# Designing a minibinder for the strand edge of a bacterial deaminase

The target is a bacterial protein containing a CMP/dCMP-type deaminase domain. Its binding site is the edge of a beta strand, flanked by helices and lysine-rich loops.

Target sequence: MNKQTKENLIRRAMDEAEKGIKKSNSPFGAILTDKKGSIVEVAHNTSKTDCDPTAHAEINLLRKAGKKYKTRVLEEYCLFSNAESCSMCMSAAIKAGITFFYFGAPSEKSMDPYVTVFDLAKKSKRKLHIETGILKKECMEQIKRGRNKLLK

Starting binder, 68 residues: GDAELEELAALVREVVASLVEELLSDDMDEDETRTVTLFWPYRGKTIEVTVTVTADPEREVTVSVTVN

A model of the two together, with the target as the first chain:
């Protein structure tokens, strides 16, 4: 998967994040693709609008894809997000069999618990490919703006 | 033993070459930094290979190998 395709897919995750931001949800989006980079599912955070603290972009994404393909196993897919996943979402993705991860912004140190995608990857029994820093500055700026909107 | 170490060294060399090729296959923008990390289980341990490429001002490649 070439650089331009990865960047375009992170921009699509940012577009999803923007939809959530407009509804006052946390500023996160996620995209699921096949190995060639074709989009198979998209999602954003809905935790506020759904009154569900687990309704993160990645969780919504995995649920949608599992339902769409009638499977609990998503090994053939790649996950893209505008931010490194929290420990809940990374664990869920690994459990679903995802082994290719592409991220924009790094984990924030204020994350609780502070357990990074790398911390979890060290504990996995799978070969994991994690690429970070894709459109890093743009993703960080979007997340900052979205969080400021939430602070009223 | 020595056979295990040689096998591990060969695997690490191939993984590093693959990750470096992946990151260098595309043109990079100025000030761009890309990092790819592969985690792979090996005989009860996890091998962590990280490749970072930074384009500014000269292309720099950093490789880190950790056995956890």

In the starting model, the binder's first strand runs alongside the target's, with binder T35, T37 and F39 making backbone hydrogen bonds to target T132, I130 and L128. Charged side chains meet at one end of this pairing, and hydrophobic ones toward the other.

Every structure and effect on binding described here comes from computation rather than experiment. In each trial, a script makes one or two swaps in the parent, meaning the best design so far.

## The paired strand and the loop before it

Trial 1 combines V36M and W40F in the binder's first strand. V36 rests against target H129 and E131, and W40 against target K127. The variant scores below the parent and is dropped. It has no reliable modelled position on the target, so contacts cannot show which swap is responsible.

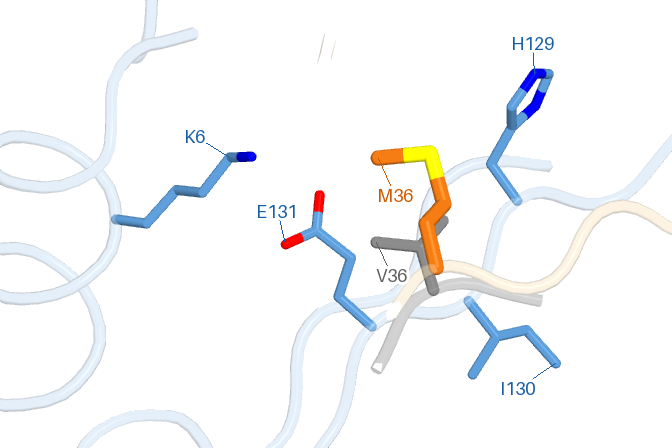
V36M beside target H129, I130 and E131, with the old side chain gray, the new one orange and target residues blue. Dashes in these pictures mark polar contacts in a single prediction; the text follows the consensus of the predictions, so the two can differ.

Trial 2 makes P41L and E48Q. P41 lies against target K125, R126 and K127, while E48, on the second strand, grazes target K122. Predicted affinity rises, and both swaps are kept. L41 only brushes K125, and Q48 still grazes K122, so added contact is no explanation. Replacing proline may relax the strand, though neither swap is tested alone.

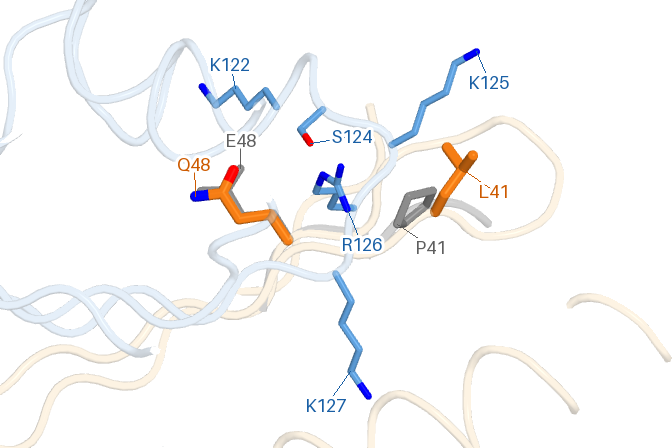
P41L and E48Q with target K122, K125, R126 and K127.

Trial 3 pairs M28D with R34W. Loop residue M28 skims target K3. R34, on the first strand, forms salt bridges with target E7 and E131 and leans on K3 and I134. Computed binding goes down sharply, and the parent stays. No dependable complex emerges. Tryptophan cannot replace arginine's charge, a plausible cause, although M28D may contribute.

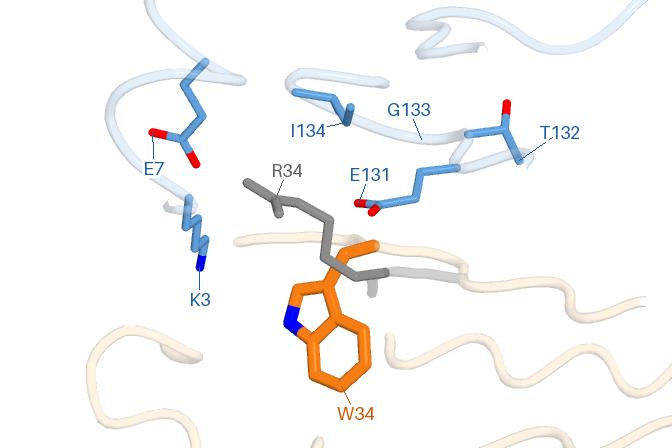
R34W among target K3, E7, E131 and I134.

Trial 4 tries M28S and K45E. M28 has only its glancing contact with target K3, and K45, on the second strand, has no lasting partner on the target. The pair is predicted to improve binding and joins the parent. Neither new residue holds a target contact, but others shift. Binder D26 gains a salt bridge to target K3 as D26 and D27 lose their earlier hydrogen bonds to it, and binder R34 settles against target E131. A more negative binder may also suit this lysine-rich site.

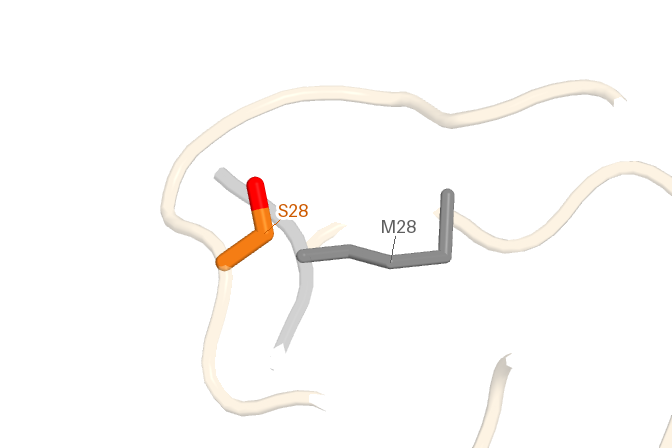
M28S, with the old binder laid onto the new pose and no target residue near enough to draw.

## The binder helix and the start of the strand

Trial 5 makes a single swap, L19K, at a helix position in faint contact with target E131. Predicted affinity falls steeply, so leucine stays. K19 forms a salt bridge with E131 but sits near the positive target K6, and binder R34 loses its own bridge and packing with E131. The lysine seems to compete for a partner already in use, a reminder that a new salt bridge can cost an existing one.

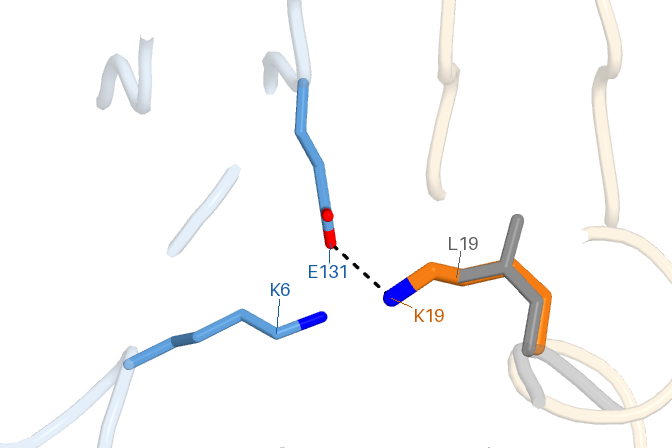
L19K with target K6 and E131.

Trial 6 brings together R34L and Q48E. R34 bridges to target E7 and E131 and lies against I134, while Q48 just reaches target K122. The design scores far below the parent and is set aside. Its placement on the target is uncertain. Leucine offers hydrophobic surface but cannot pair with glutamates, which may explain the loss, though this trial cannot separate the swaps.

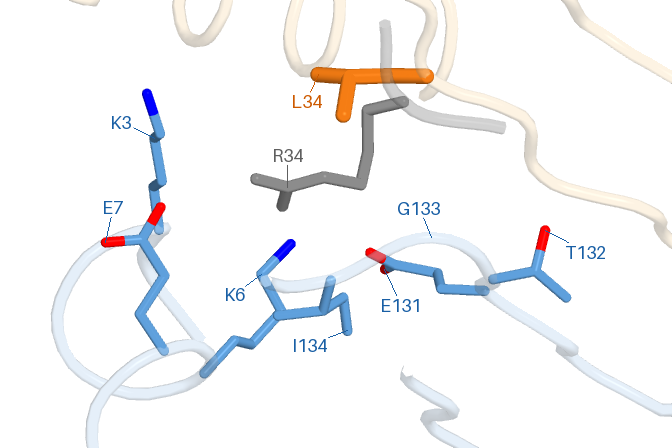
R34L near target K3, K6, E7, E131 and I134.

Trial 7 tests L19I and T35V. L19 brushes target E131, and T35 pairs through its backbone with target T132. Predicted affinity decreases greatly, and neither swap is kept. V35 retains the backbone bond, but I19 has no stable target contact, and binder R34 no longer packs against target E131 or I134. Either modest change might disturb the seating of that arginine.

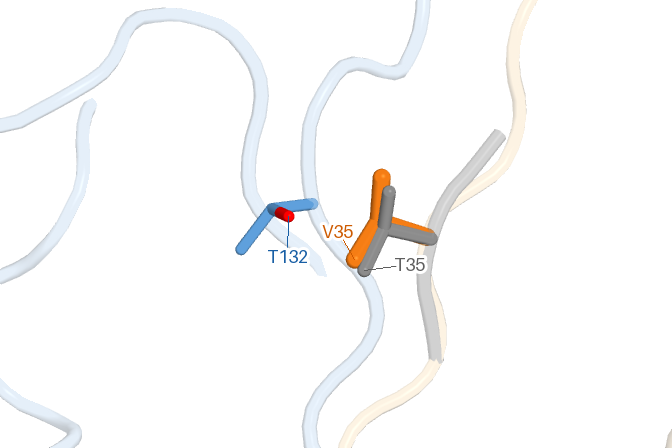
T35V opposite target T132.

Trial 8 introduces D26E and R34A. D26 has a salt bridge to target K3, and R34 engages target E7, E131 and I134. These swaps are predicted to impair binding severely and are discarded. E26 keeps the K3 bridge but approaches the like-charged target E7. A34 makes no persistent contact, and the backbone bond between binder T35 and target T132 disappears, suggesting that arginine helps hold this end of the strand in place.

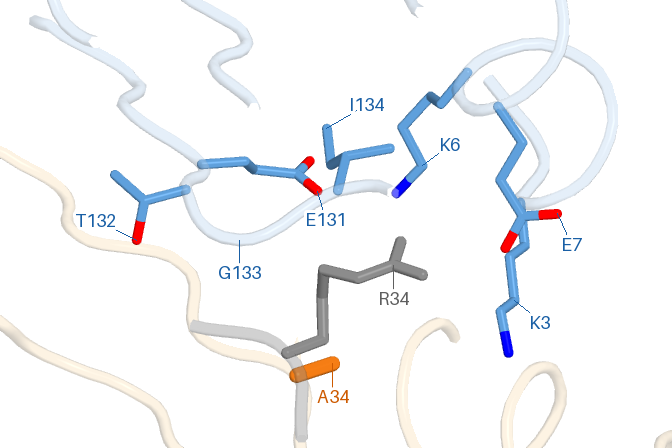
R34A with target E7, E131, T132 and I134.

## The hydrophobic patch and the charged rim

Trial 9 combines F39M with N68F. F39 nestles among target F118, A121, K122, L128 and I130, while N68, at the binder's C terminus, grazes K122. Computed binding goes down a long way, leaving the parent in place. M39 preserves the backbone bond to L128 but loses F118 and I130, and F68 remains a marginal contact. Methionine probably covers this patch less fully than an aromatic ring, although N68F could share the blame.

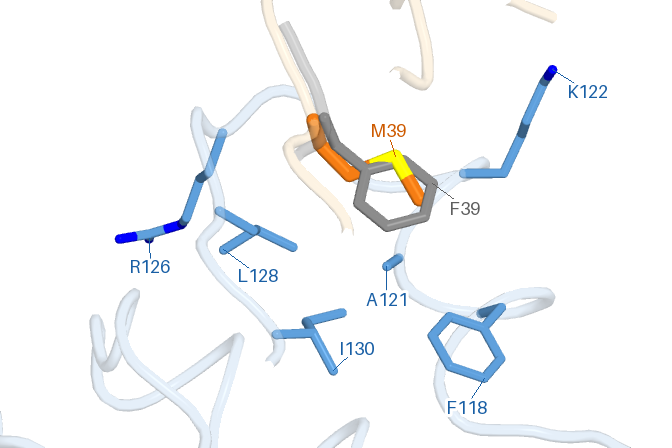
F39M amid target F118, A121, K122, L128 and I130.

Trial 10 makes D26S and D56N. D26 is salt-bridged to target K3, whereas D56, on the second strand, has no regular target contact. Predicted affinity increases, and this becomes the parent. S26 only skims K3, N56 stays out of contact, and binder T46 gains a hydrogen bond to the backbone of target K122. The lost bridge appears dispensable, perhaps because water competes well for charges on a loop, but neither swap can be credited alone.

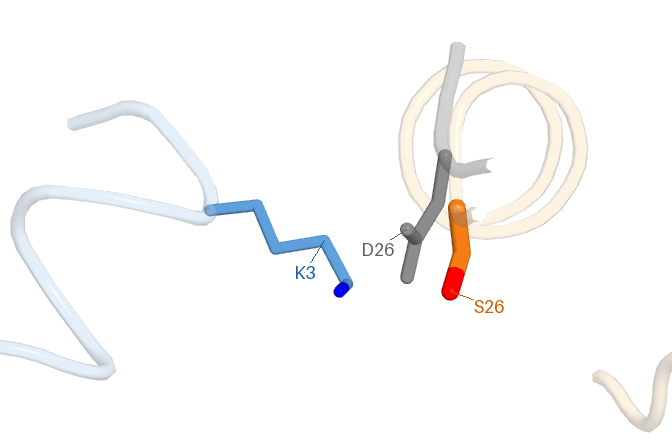
D26S next to target K3.

Trial 11 applies E32L and L38F to the first strand. E32 forms a salt bridge with target K3 while lying near target E7, and L38 sits against target H129. The result scores well below the parent, a large loss, and is dropped. No trustworthy bound arrangement is found. Losing the charge pair or crowding H129 could each be the cause.

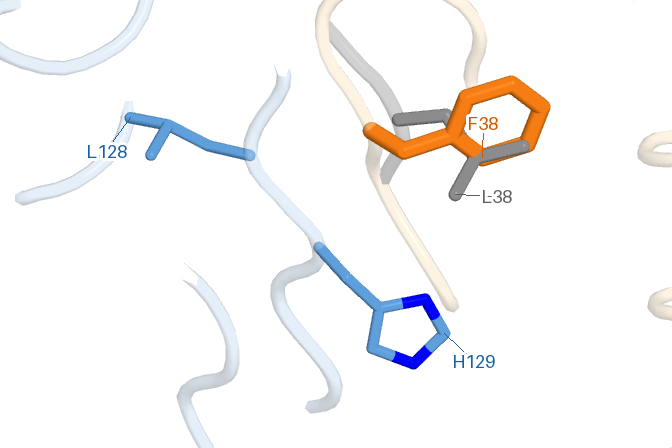
L38F alongside target L128 and H129.

Trial 12 makes L24A, in a helix position with no sustained target contact. Computed binding goes up, and the swap is carried forward. Alanine does not engage the target either, so the contacts leave this gain unexplained. An effect on how the binder's own helix packs is one possibility.

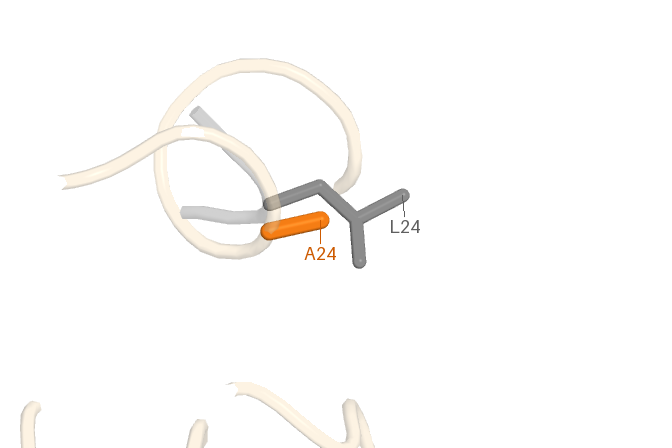
L24A, with no target residue close enough to be shown.

Trial 13 tests E22Q, also in the helix. E22 touches target K3 and bridges to K6, but lies close to the negative target E131. Predicted affinity is essentially unchanged, and the parent keeps glutamate. Q22 still touches K3 and now hydrogen bonds to K6. Giving up an attraction and a repulsion together may roughly cancel.

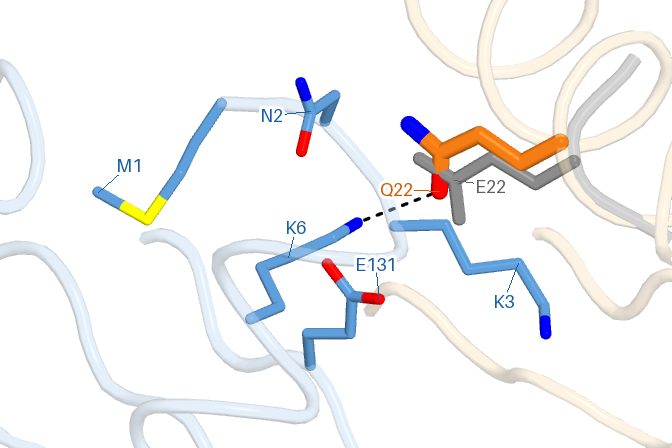
E22Q near target K3, K6 and E131.

Trial 14 pairs L23Y with E32G. Helix residue L23 lightly contacts target K3, the same lysine to which E32 bridges. Predicted affinity falls sharply, and both swaps are rejected. Neither new residue maintains a target contact. Glycine removes the salt bridge and tends to destabilize strands, though the larger tyrosine could also upset the fold.

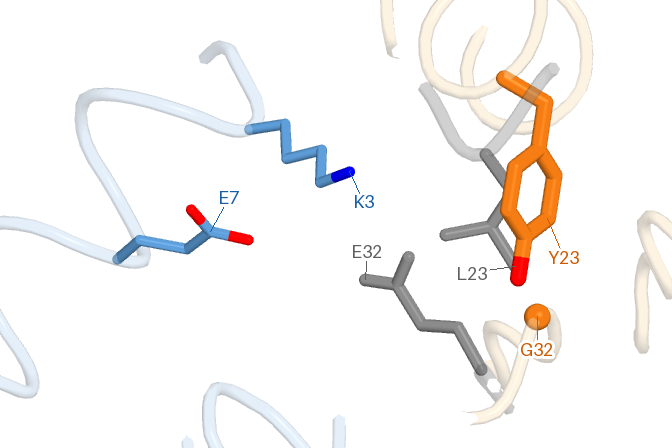
E32G and L23Y with target K3 and E7.

Trial 15 makes N68D, where the binder's terminal asparagine just reaches target K122. The variant scores about level with the parent and is not adopted. D68 likewise only grazes the lysine. An opposite charge apparently adds little when the contact is so loose.

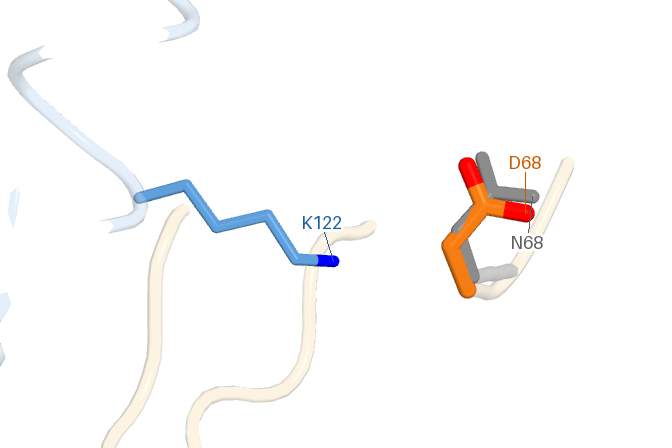
N68D beside target K122.

Trial 16 joins E32K and F39Q. E32 pairs with target K3, and F39 covers the patch around target F118, L128 and I130. The combination is predicted to impair binding greatly, so the parent stands. The binder cannot be placed with confidence. Both swaps are suspect, since lysine would face another positive charge and glutamine would put a polar amide on a hydrophobic surface.

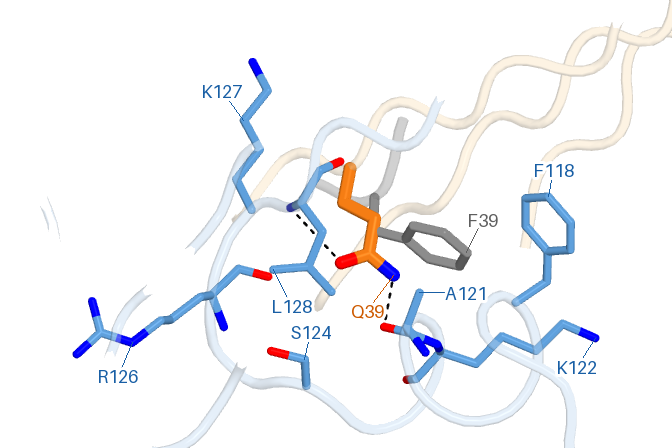
F39Q with target F118, A121, K122 and L128.

## The strand facing target I130 to I134

Trial 17 makes R34G and T37W. R34 bridges to target E7 and E131 and lies along G133 and I134. T37 touches target F118 and pairs with the backbone of I130. Computed binding goes down steeply, and neither swap survives. W37 keeps those contacts and adds packing against I130 and T132, while the binder's own E7 gains a salt bridge to target K127. However, G34 loses hold of the target, and binder T35 again loses its backbone bond to T132. The added contacts seem unable to replace arginine, though tryptophan's own effect is unknown.

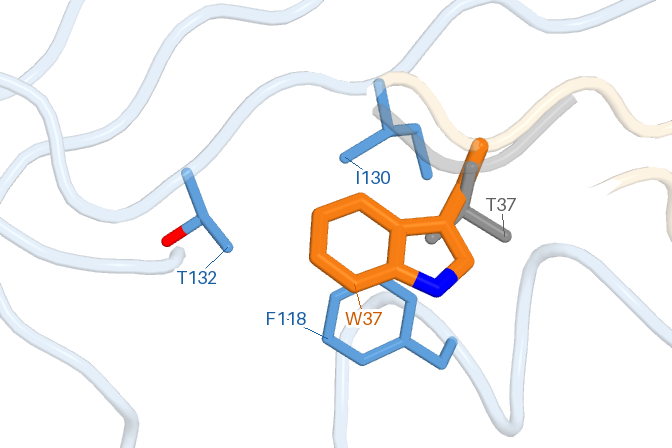
T37W with target F118, I130 and T132.

Trial 18 tests R34L alone, replacing the side chain that reaches target E7, E131, G133 and I134. Predicted affinity decreases by a wide margin, and the parent is retained. No convincing bound position emerges. This swap is therefore enough for a large loss without the Q48E of trial 6, probably because leucine lacks arginine's charge and reach.

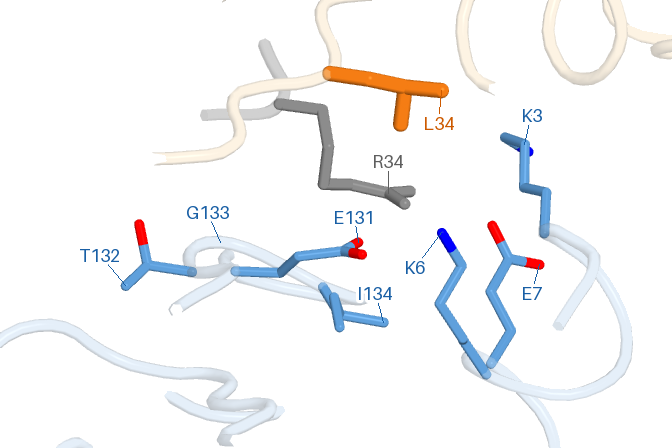
R34L among target E7, E131, G133 and I134.

## The whole interface

The best design is the one from trial 12, carrying L24A, D26S, M28S, P41L, K45E, E48Q and D56N. It scores far above the start, and its interface is predicted with confidence.

Final sequence: GDAELEELAALVREVVASLVEELASSDSDEDETRTVTLFWLYRGETIQVTVTVTANPEREVTVSVTVN

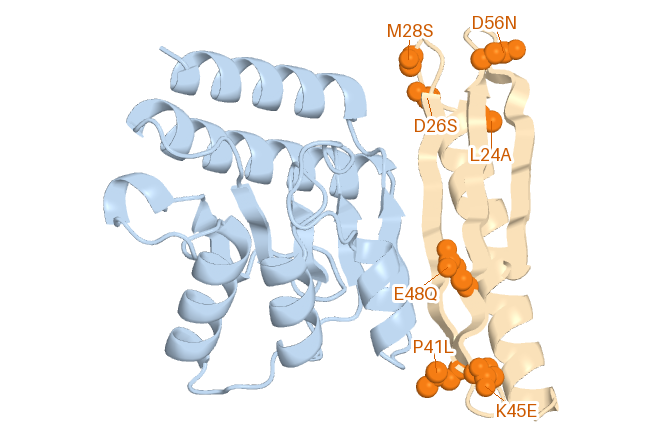
The final complex, with the target pale blue, the binder pale orange and side chains that differ from the start as orange spheres.

The predictions favor a binder strand that pairs with the target's edge through positions 35, 37 and 39, with a side-chain anchor near each end. One anchor is arginine at binder position 34, whose charge meets target E7 and E131 while its long chain lies against I134. Every variant replacing it, whether with tryptophan, leucine, alanine or glycine, scores far lower. The other appears to be phenylalanine at 39, covering target F118, A121, L128 and I130, although its replacements always come with a second swap.

Paired swaps also suggest keeping binder E32 opposite target K3, along with binder T35 and the hydrophobic V36, L38 and W40. Position 22 accepts either glutamate or glutamine beside target K6. The predicted gains come from the margins of the interface and beyond, and they leave the central strand contacts intact. For this target, the predictions favor varying that periphery while avoiding a competing positive charge at binder position 19, the loss of the aromatic ring at 39, or anything that unseats the arginine at 34.